A binder to this site faced a chemical problem: it had to satisfy the backbone hydrogen-bonding groups of an exposed strand while covering the largely nonpolar helices beside it. The target was a dienelactone hydrolase domain-containing protein from the Terrabacteria group, and the binder a 69-residue miniprotein. All structures and binding effects described here were computed and would need confirming by experiment.

Target sequence: MQHTAKVAVMGYCMGGALTVLAAVHVSELDAAVCWYGVPPEAAGDTSTIAIPFQGHFALNDAFFPIDQADALEAKLEAGNVTYECYRYEAQHAFGNENNDIYDPVATQQAWERSLAFLSTHLLANPTANP

Starting binder: QKLAKKFIFKFIENGISIEEKVDVNSPEFQEVLKKVSPKVRKILLKLKKLFDKFYPDAEGIFIQLIAEV

Predicted complex (target, then binder):
């Protein structure tokens, strides 16, 4: 087992919000991917994130209204964080295939972006995606 | 039925994918902590702390840890 292996966290909904907090507070992480979750601003200063961050947010999110993702991105920009933020014409939990809200097109795109991001930031010698 | 608070945990380490749905307050979580690298163990413990602090009423949180392949 490599003791210096890179480790990323990826979370969804409240797990996405926890993922953002982890990017702020858990210095051992090397990358973070968040799906449709935003933590309270008081829980951590996201401008201090020092790892690559990728976010996937739903424009029609009734649980995490999109202005929360907008505020998060503004903090990332202000902190010169290495980040990517994507917005989808979808509702909260669009990636849950067991939910009537499930959006297979948005999910496929977000998943492909997640894998490419993780490949870029976790692999010692990233190769071309097939 | 009383549902245990869950920290749904999935990780890939050294090219090996491990998928476990684990209650963070269960003996199974303690066994996971013994099996992972020191780095992953520290991350999981810190994630549990954040979960307990900020989401004390949540039934569960779905997150994944991905390690170098």
């Amino acid at each position: 087992m490599q003791h210096t292996a890179k480790v990323a966290v990826m979370g969804y909904c409240m797990g996405g919000a926890l993922t953002v907090l982890a990017a702020v507070h858990v210095s051992e992480l090397d990358a973070a991917v968040c799906w449709y979750g935003v933590p309270p601003e008081a829980a951590g200063d996201t401008s201090t994130i020092a790892i690559p961050f990728q976010g996937h947010f739903a424009l029609n999110d009734a649980f995490f209204p999109i202005d929360q993702a907008d505020a998060l991105e503004a903090k990332l920009e202000a902190g010169n964080v290495t980040y990517e933020c994507y917005r989808y014409e979808a509702q909260h939990a669009f990636g849950n295939e067991n939910n009537d809200i499930y959006d297979p097109v948005a999910t496929q795109q977000a998943w492909e972006r997640s894998l490419a991001f993780l490949s870029t930031h976790l692999l010692a010698n990233p190769t071309a995606n097939p | 039925q009383k549902l245990a608070k869950k920290f749904i945990f999935k990780f890939i380490e050294n090219g090996i994918s491990i998928e476990e749905k684990v209650d963070v307050n269960s003996p199974e979580f303690q066994e996971v902590l013994k099996k992972v690298s020191p780095k992953v163990r520290k991350i999981l413990l810190k994630l549990k702390k954040l979960f307990d602090k900020f989401y004390p009423d949540a039934e569960g949180i779905f997150i994944q840890l991905i390690a170098e392949v």

In the starting model, the binder's strand paired with target residues K6 to Y12, and its third helix lay across the target from V7 to A43. Each trial mutated the incumbent, the best binder up to that point.

## Trial 1

The mutations were A58V, Q64E, L65I and E68V. Loop residue A58 touched target M14. In the strand, Q64 met target M10 and Y12, L65 met V7, and E68 made a backbone hydrogen bond to K6.

The set was predicted to make the binder more potent and was carried forward. V58 and E64 kept the old contacts, I65 shifted to target V9, and V68 added target L122 and L123. Strand-favoring, beta-branched side chains and extra nonpolar contact may both have helped.

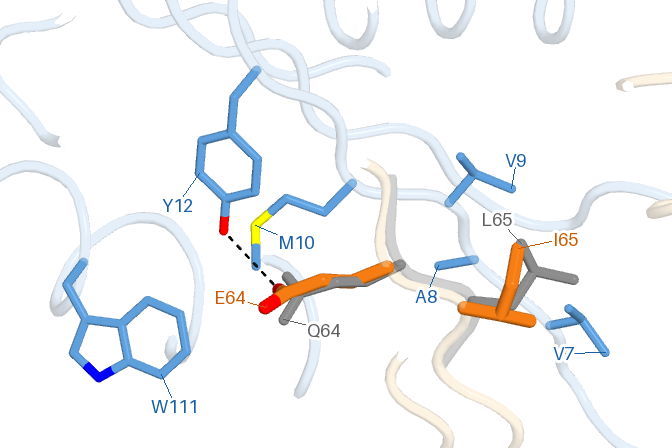
Q64E and L65I near target V7, V9, M10 and Y12, with old side chains gray, new ones orange and target residues blue. Throughout, dashed lines are the polar contacts of just the one model drawn; the description keeps to bonds found in a majority of the models.

## Trial 2

This trial combined K5L, K39G, L50V and V68T. K5 had no lasting target contact. In the third helix, K39 bonded to target A5 and D30 and touched V7, while L50 covered L21, A22 and H25. V68 met target L122 and L123.

The predicted call was reduced binding, and the incumbent stayed. L5 remained uninvolved, G39 lost its partners, V50 reached only target H25, and T68 traded L123 for another hydrogen bond to K6. The smaller side chains probably left too much uncovered.

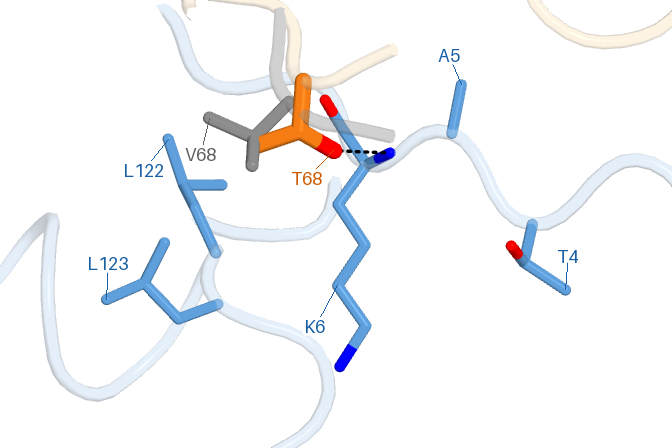
V68T near target K6, L122 and L123.

## Trial 3

I43E, E64R and I66K came next. Helix residue I43 lay among target V7, V26, E28 and L29. E64 hydrogen-bonded to target Y12, and I66 met A8, L118 and L122.

The variant was predicted to be a far weaker binder and was dropped. It docked differently: E43 bonded to target S27, R64 had no stable partner, and K66 only grazed V7. Charges at the two nonpolar positions plausibly made the original arrangement too costly.

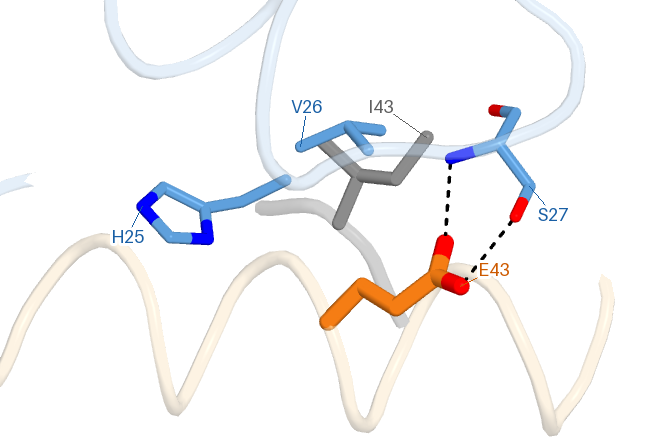
I43E near target H25, V26 and S27, with the old binder superposed on the new pose.

## Trial 4

The mutations were K46I, F51M, E64N and I66L. K46 formed a salt bridge with target E28, F51 touched L18, E64 met M10 and Y12, and I66 lay against L118 and L122.

Computed affinity was compromised, so the incumbent stood. I46 could not form the salt bridge, although binder K42 took it up. M51 scarcely reached target L18, N64 kept its hydrogen bonds but lay less closely against Y12, and L66 lost both leucines. Looser packing was a likely cause.

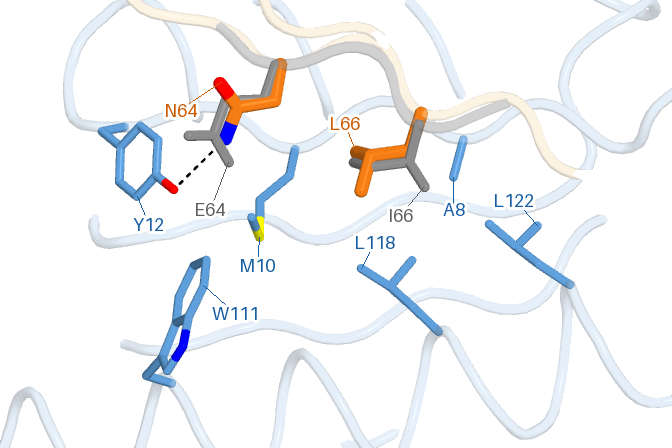
I66L and E64N near target M10, Y12, L118 and L122.

## Trial 5

Q1L, L47V, L50W and V68Q were tried together. Q1 had no regular partner, L47 touched target L18, L50 spanned L21, A22 and H25, and V68 met L122 and L123.

The modelled complex held less tightly than the incumbent's and was set aside. L1, V47 and Q68 changed no contacts, but W50 retained only target H25. The bulky indole may have fitted this helical surface poorly.

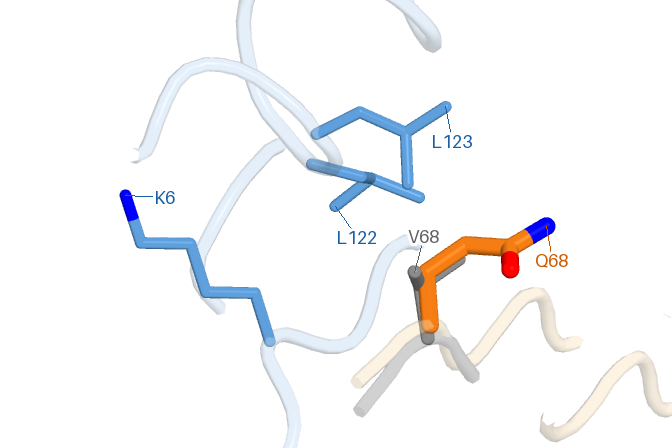
V68Q near target K6, L122 and L123.

## Trial 6

This trial introduced F54Y, I63L and E64D. F54 touched target L21 and A43, I63 lay over G11 and G15, and E64 met M10 and Y12.

The set seemed to leave predicted complex formation unaffected and was not adopted. Y54 and D64 kept their partners, while L63 exchanged target G11 for V9. These conservative changes were apparently tolerated.

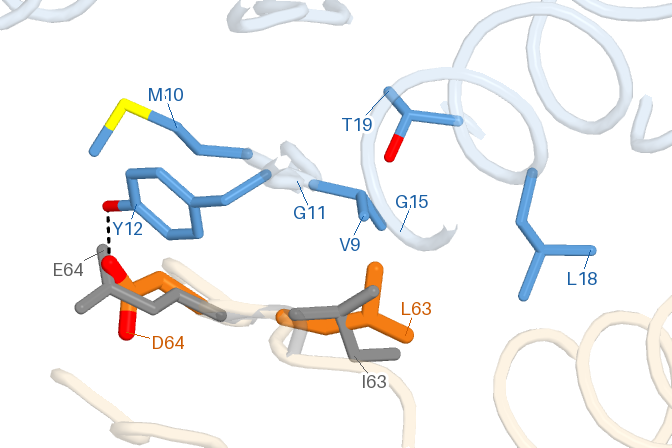
E64D and I63L near target V9, M10, Y12 and G15.

## Trial 7

The mutations were L47W, L50F and Y55F. L47 touched target L18, L50 covered L21, A22 and H25, and loop residue Y55 met M14.

Together they were predicted to render the binder far less potent, and none was kept. W47 still met target L18 and F55 gained it, but F50 reached only H25. Large rings on successive helical turns may have crowded the interface.

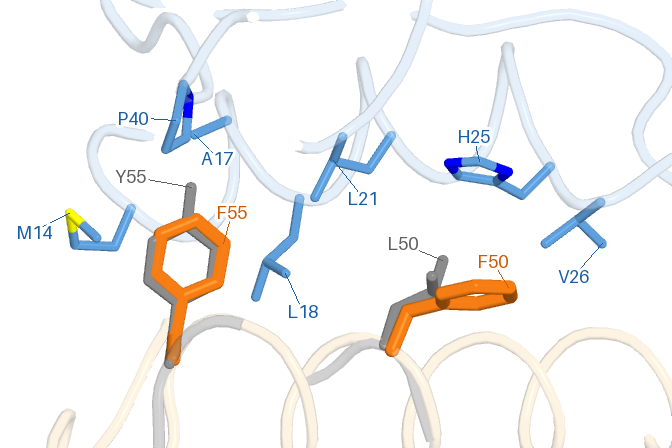
Y55F and L50F near target M14, L18, L21 and H25.

## Trial 8

Q1W, K5V, I43W and F62I followed. Q1 and K5 lacked steady partners, I43 nestled among target V7, V26, E28 and L29, and F62 paired with Y12.

The predicted call was greatly reduced binding, leaving the incumbent in place. The variant could not be placed reliably, so contacts offered no explanation. Crowding by W43 was one possibility.

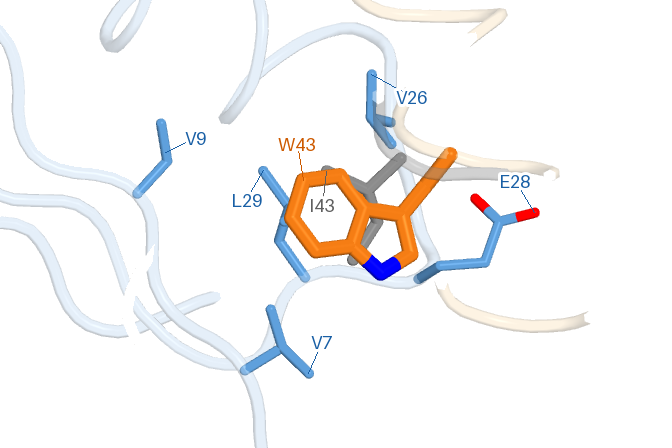
I43W near target V7, V26, E28 and L29.

## Trial 9

This trial combined Y55F, I61V and A67E. Y55 touched target M14. In the strand, I61 met target M14, G15 and L18, and A67 brushed K6 and V7.

The variant was the stronger binder in the prediction and became the incumbent. F55 spread across target M14, A17, L18 and L21, V61 withdrew from L18, and E67 lay against A5 and V7. Losing the hydroxyl plausibly let the ring settle into a nonpolar patch, although trial 7 showed that Y55F did not guarantee a gain.

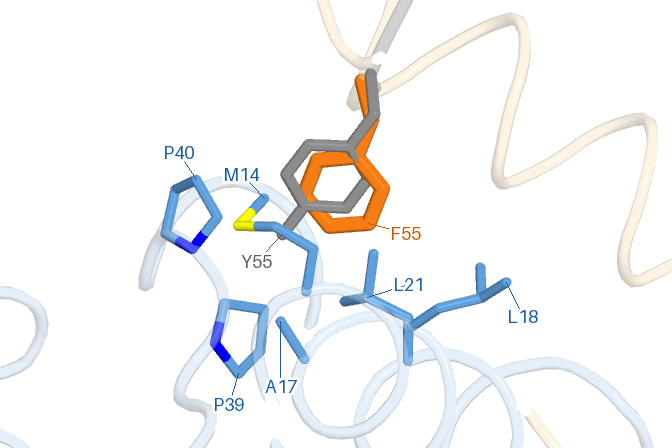
Y55F near target M14, A17, L18 and L21.

## Trial 10

The mutations were F54Y, I63L and V69D. F54 met target L21 and A43, I63 touched G15, and terminal V69 skimmed H3 and A5.

Predicted affinity was essentially conserved, and the incumbent remained. Y54 and L63 kept their contacts, and D69 hydrogen-bonded to target H3. A bond at a chain end may have offered little over bonding to water.

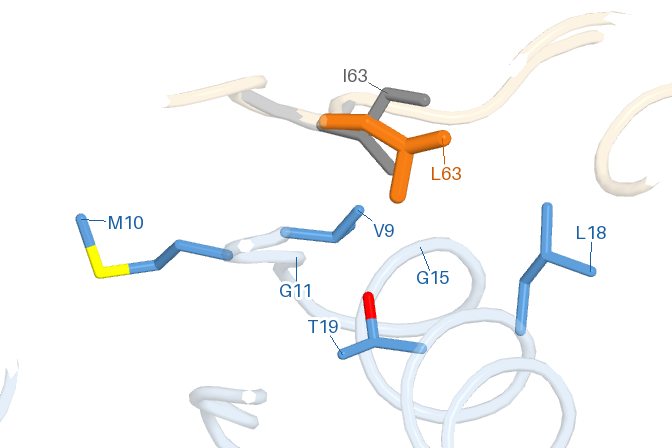
I63L near target V9, G11 and G15.

## Trial 11

V58A, I65M and E67A were introduced. V58 touched target M14, I65 met V9, and E67 met A5 and V7.

The complex was predicted to hold less tightly and was rejected. M65 retained target V9, but both alanines made only glancing contacts. A methyl group was probably too short at these positions.

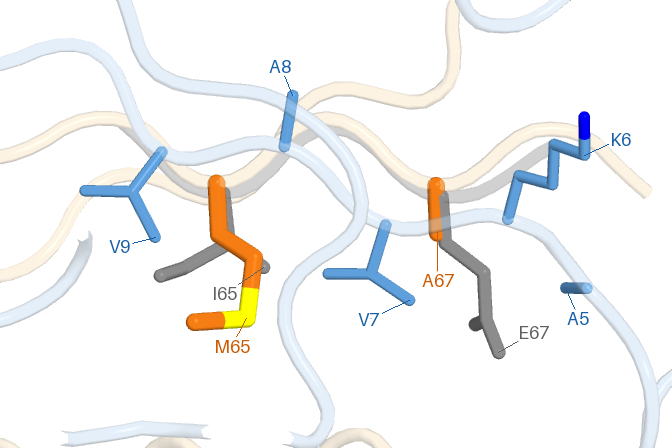
I65M and E67A near target A5, V7 and V9.

## Trial 12

This trial made L50E, V61I, E64D and I65V. L50 touched target L21 and H25, V61 met M14 and G15, E64 met M10 and Y12, and I65 met V9.

The set appeared to disfavor complex formation in the model and was discarded. I61 regained target L18, but E50 lost L21, D64 kept only its backbone bond to M10 alongside the Y12 contacts, and V65 hardly reached V9. Since E64D had been tolerated in trial 6, lost nonpolar contact at positions 50 and 65 was the likelier cause.

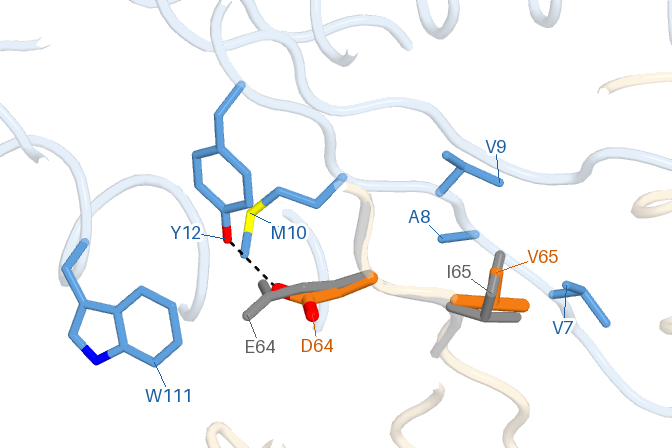
E64D and I65V near target V9, M10 and Y12.

## Trial 13

The mutations were L47W, V61Y and V68S. L47 touched target L18, V61 met M14 and G15, and V68 met L122 and L123.

They were predicted to make the binder much less potent, so the incumbent stayed. S68 added a hydrogen bond to target K6 but lost both leucines. W47 and Y61 both met target L18, where their combined bulk may have been excessive.

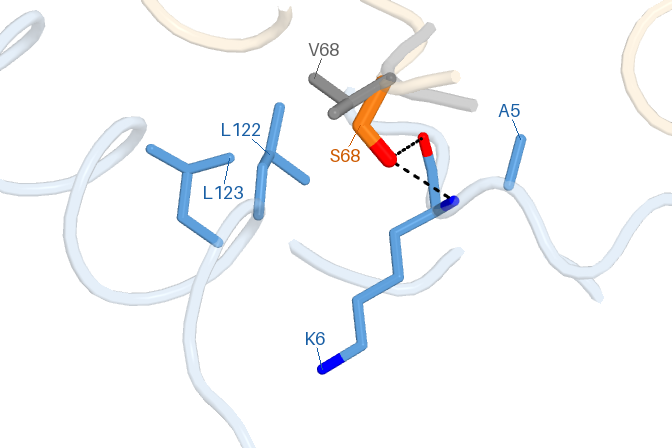
V68S near target K6, L122 and L123.

## Trial 14

N14L, K39Y, K42Y and L47V came next. N14, in the first helix, had no persistent partner. K39 met target A5, V7 and D30, K42 touched E28, and L47 touched L18.

The predicted call was enhanced binding, and this variant became the incumbent. Y39 gave up the salt bridge to target D30 but kept V7 and bonded to the backbone of E28. Y42 and V47 kept their partners. L14 reached target L115, and unmutated binder L3 gained T107, Q108 and W111, suggesting that closer seating of the first helix contributed.

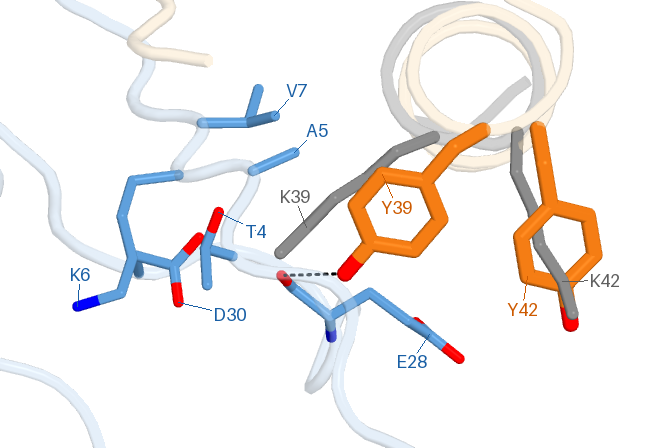
K39Y and K42Y near target V7, E28 and D30.

## Trial 15

This trial combined K46L, F55Y and V61W. K46 formed a salt bridge with target E28, F55 covered M14, A17, L18 and L21, and V61 met M14 and L18.

The variant was computed to be the weaker binder by a wide margin and was dropped. The salt bridge disappeared, Y55 lost target A17 and L18, and W61 lost L18. Added polarity and bulk probably disturbed this nonpolar patch.

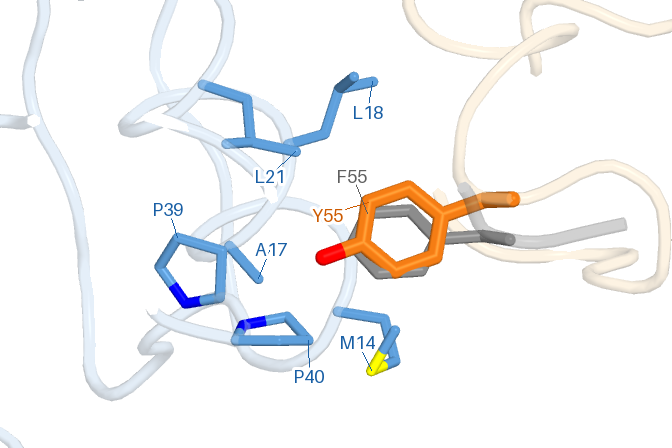
F55Y near target M14, A17, L18 and L21.

## Trial 16

The mutations were K21Q, L50I and F55Y. Loop residue K21 touched target Y12. L50 covered target L21, A22 and H25, while F55 met M14, A17, L18 and L21.

Predicted affinity was compromised, and the incumbent held. Q21 kept target Y12, but I50 lost A22 and Y55 again lost A17 and L18. The repetition suggested that the hydroxyl hindered the ring's fit.

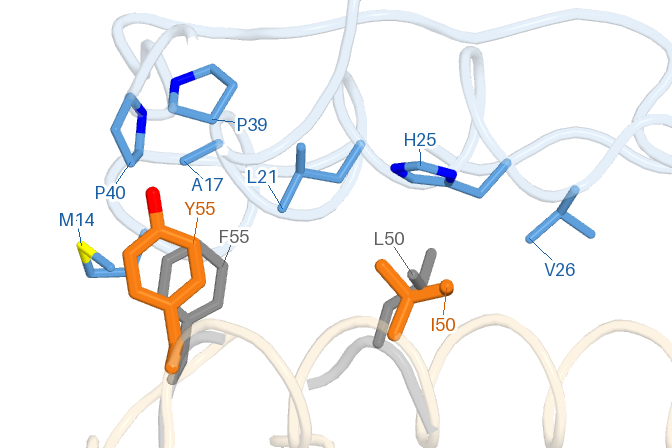
F55Y and L50I near target M14, A17, L21 and H25.

## Trial 17

L3V, L14G and K21H were tried together. L3 met target E97, T107, Q108 and W111, L14 touched L115, and K21 touched Y12.

The complex was predicted to hold far less tightly and was rejected. None of the new residues kept a stable contact, and binder A4 and F7 lost target W111. Shorter side chains, with glycine's poor helix propensity, probably loosened the first helix from the target.

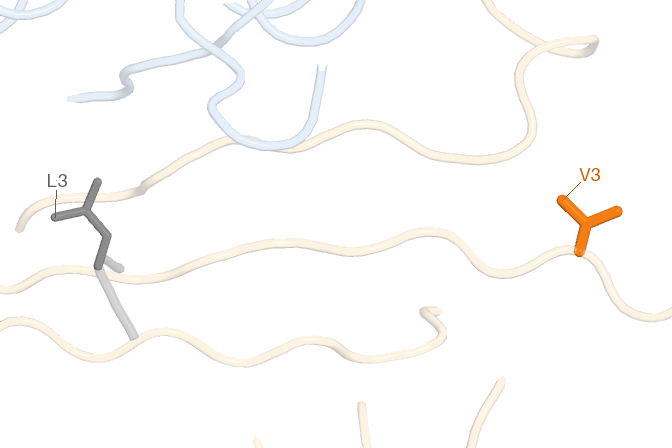
L3V with the old binder superposed on the new pose, and no target residue near enough to be drawn.

## What the target asked of a binder

The best design came from trial 14 and included the mutations of trials 1 and 9. Its interface was modelled with confidence, and its predicted binding far exceeded that of the starting binder.

Final binder: QKLAKKFIFKFIELGISIEEKVDVNSPEFQEVLKKVSPYVRYILLKVKKLFDKFFPDVEGVFIEIIEVV

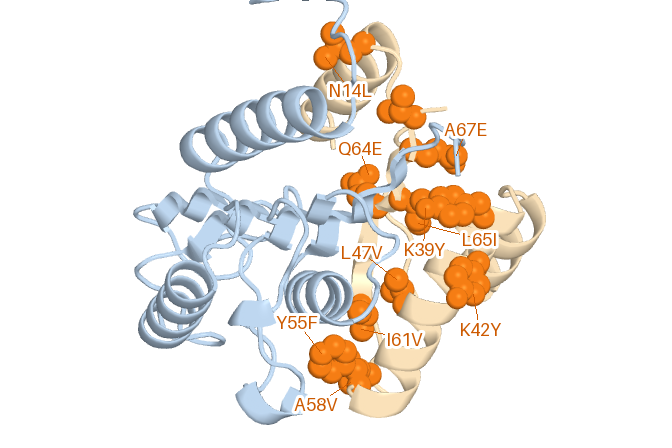
The final complex, with the target pale blue, the binder pale orange and side chains differing from the start as orange spheres.

Because mutations came in groups, single-position preferences remained inferences. The predictions favored a strand paired through binder positions 62, 64, 66 and 68 with target Y12, M10, A8 and K6. Glutamate at 64 supplied a hydrogen bond to Y12, while isoleucine at 65 and 66 and valine at 68 supplied branched nonpolar surfaces.

Beside the strand, they favored binder I43 against target V7 and L29, K46 opposite E28, L50 over L21 to H25, and F55 with a compact V61 around M14 and L18. Tyrosines at 39 and 42 suited the region around target E28. In the first helix, binder L3, F7, F11 and L14 covered the target face bearing W111 and L115.

The predictions disfavored sets that put charge at 43 or 66, large rings at 43, 47, 50 or 61, any tested replacement for L50, or a hydroxyl back on F55. They also argued against trimming the leucines at 3 and 14, or trading nonpolar contact at 68 for an extra hydrogen bond.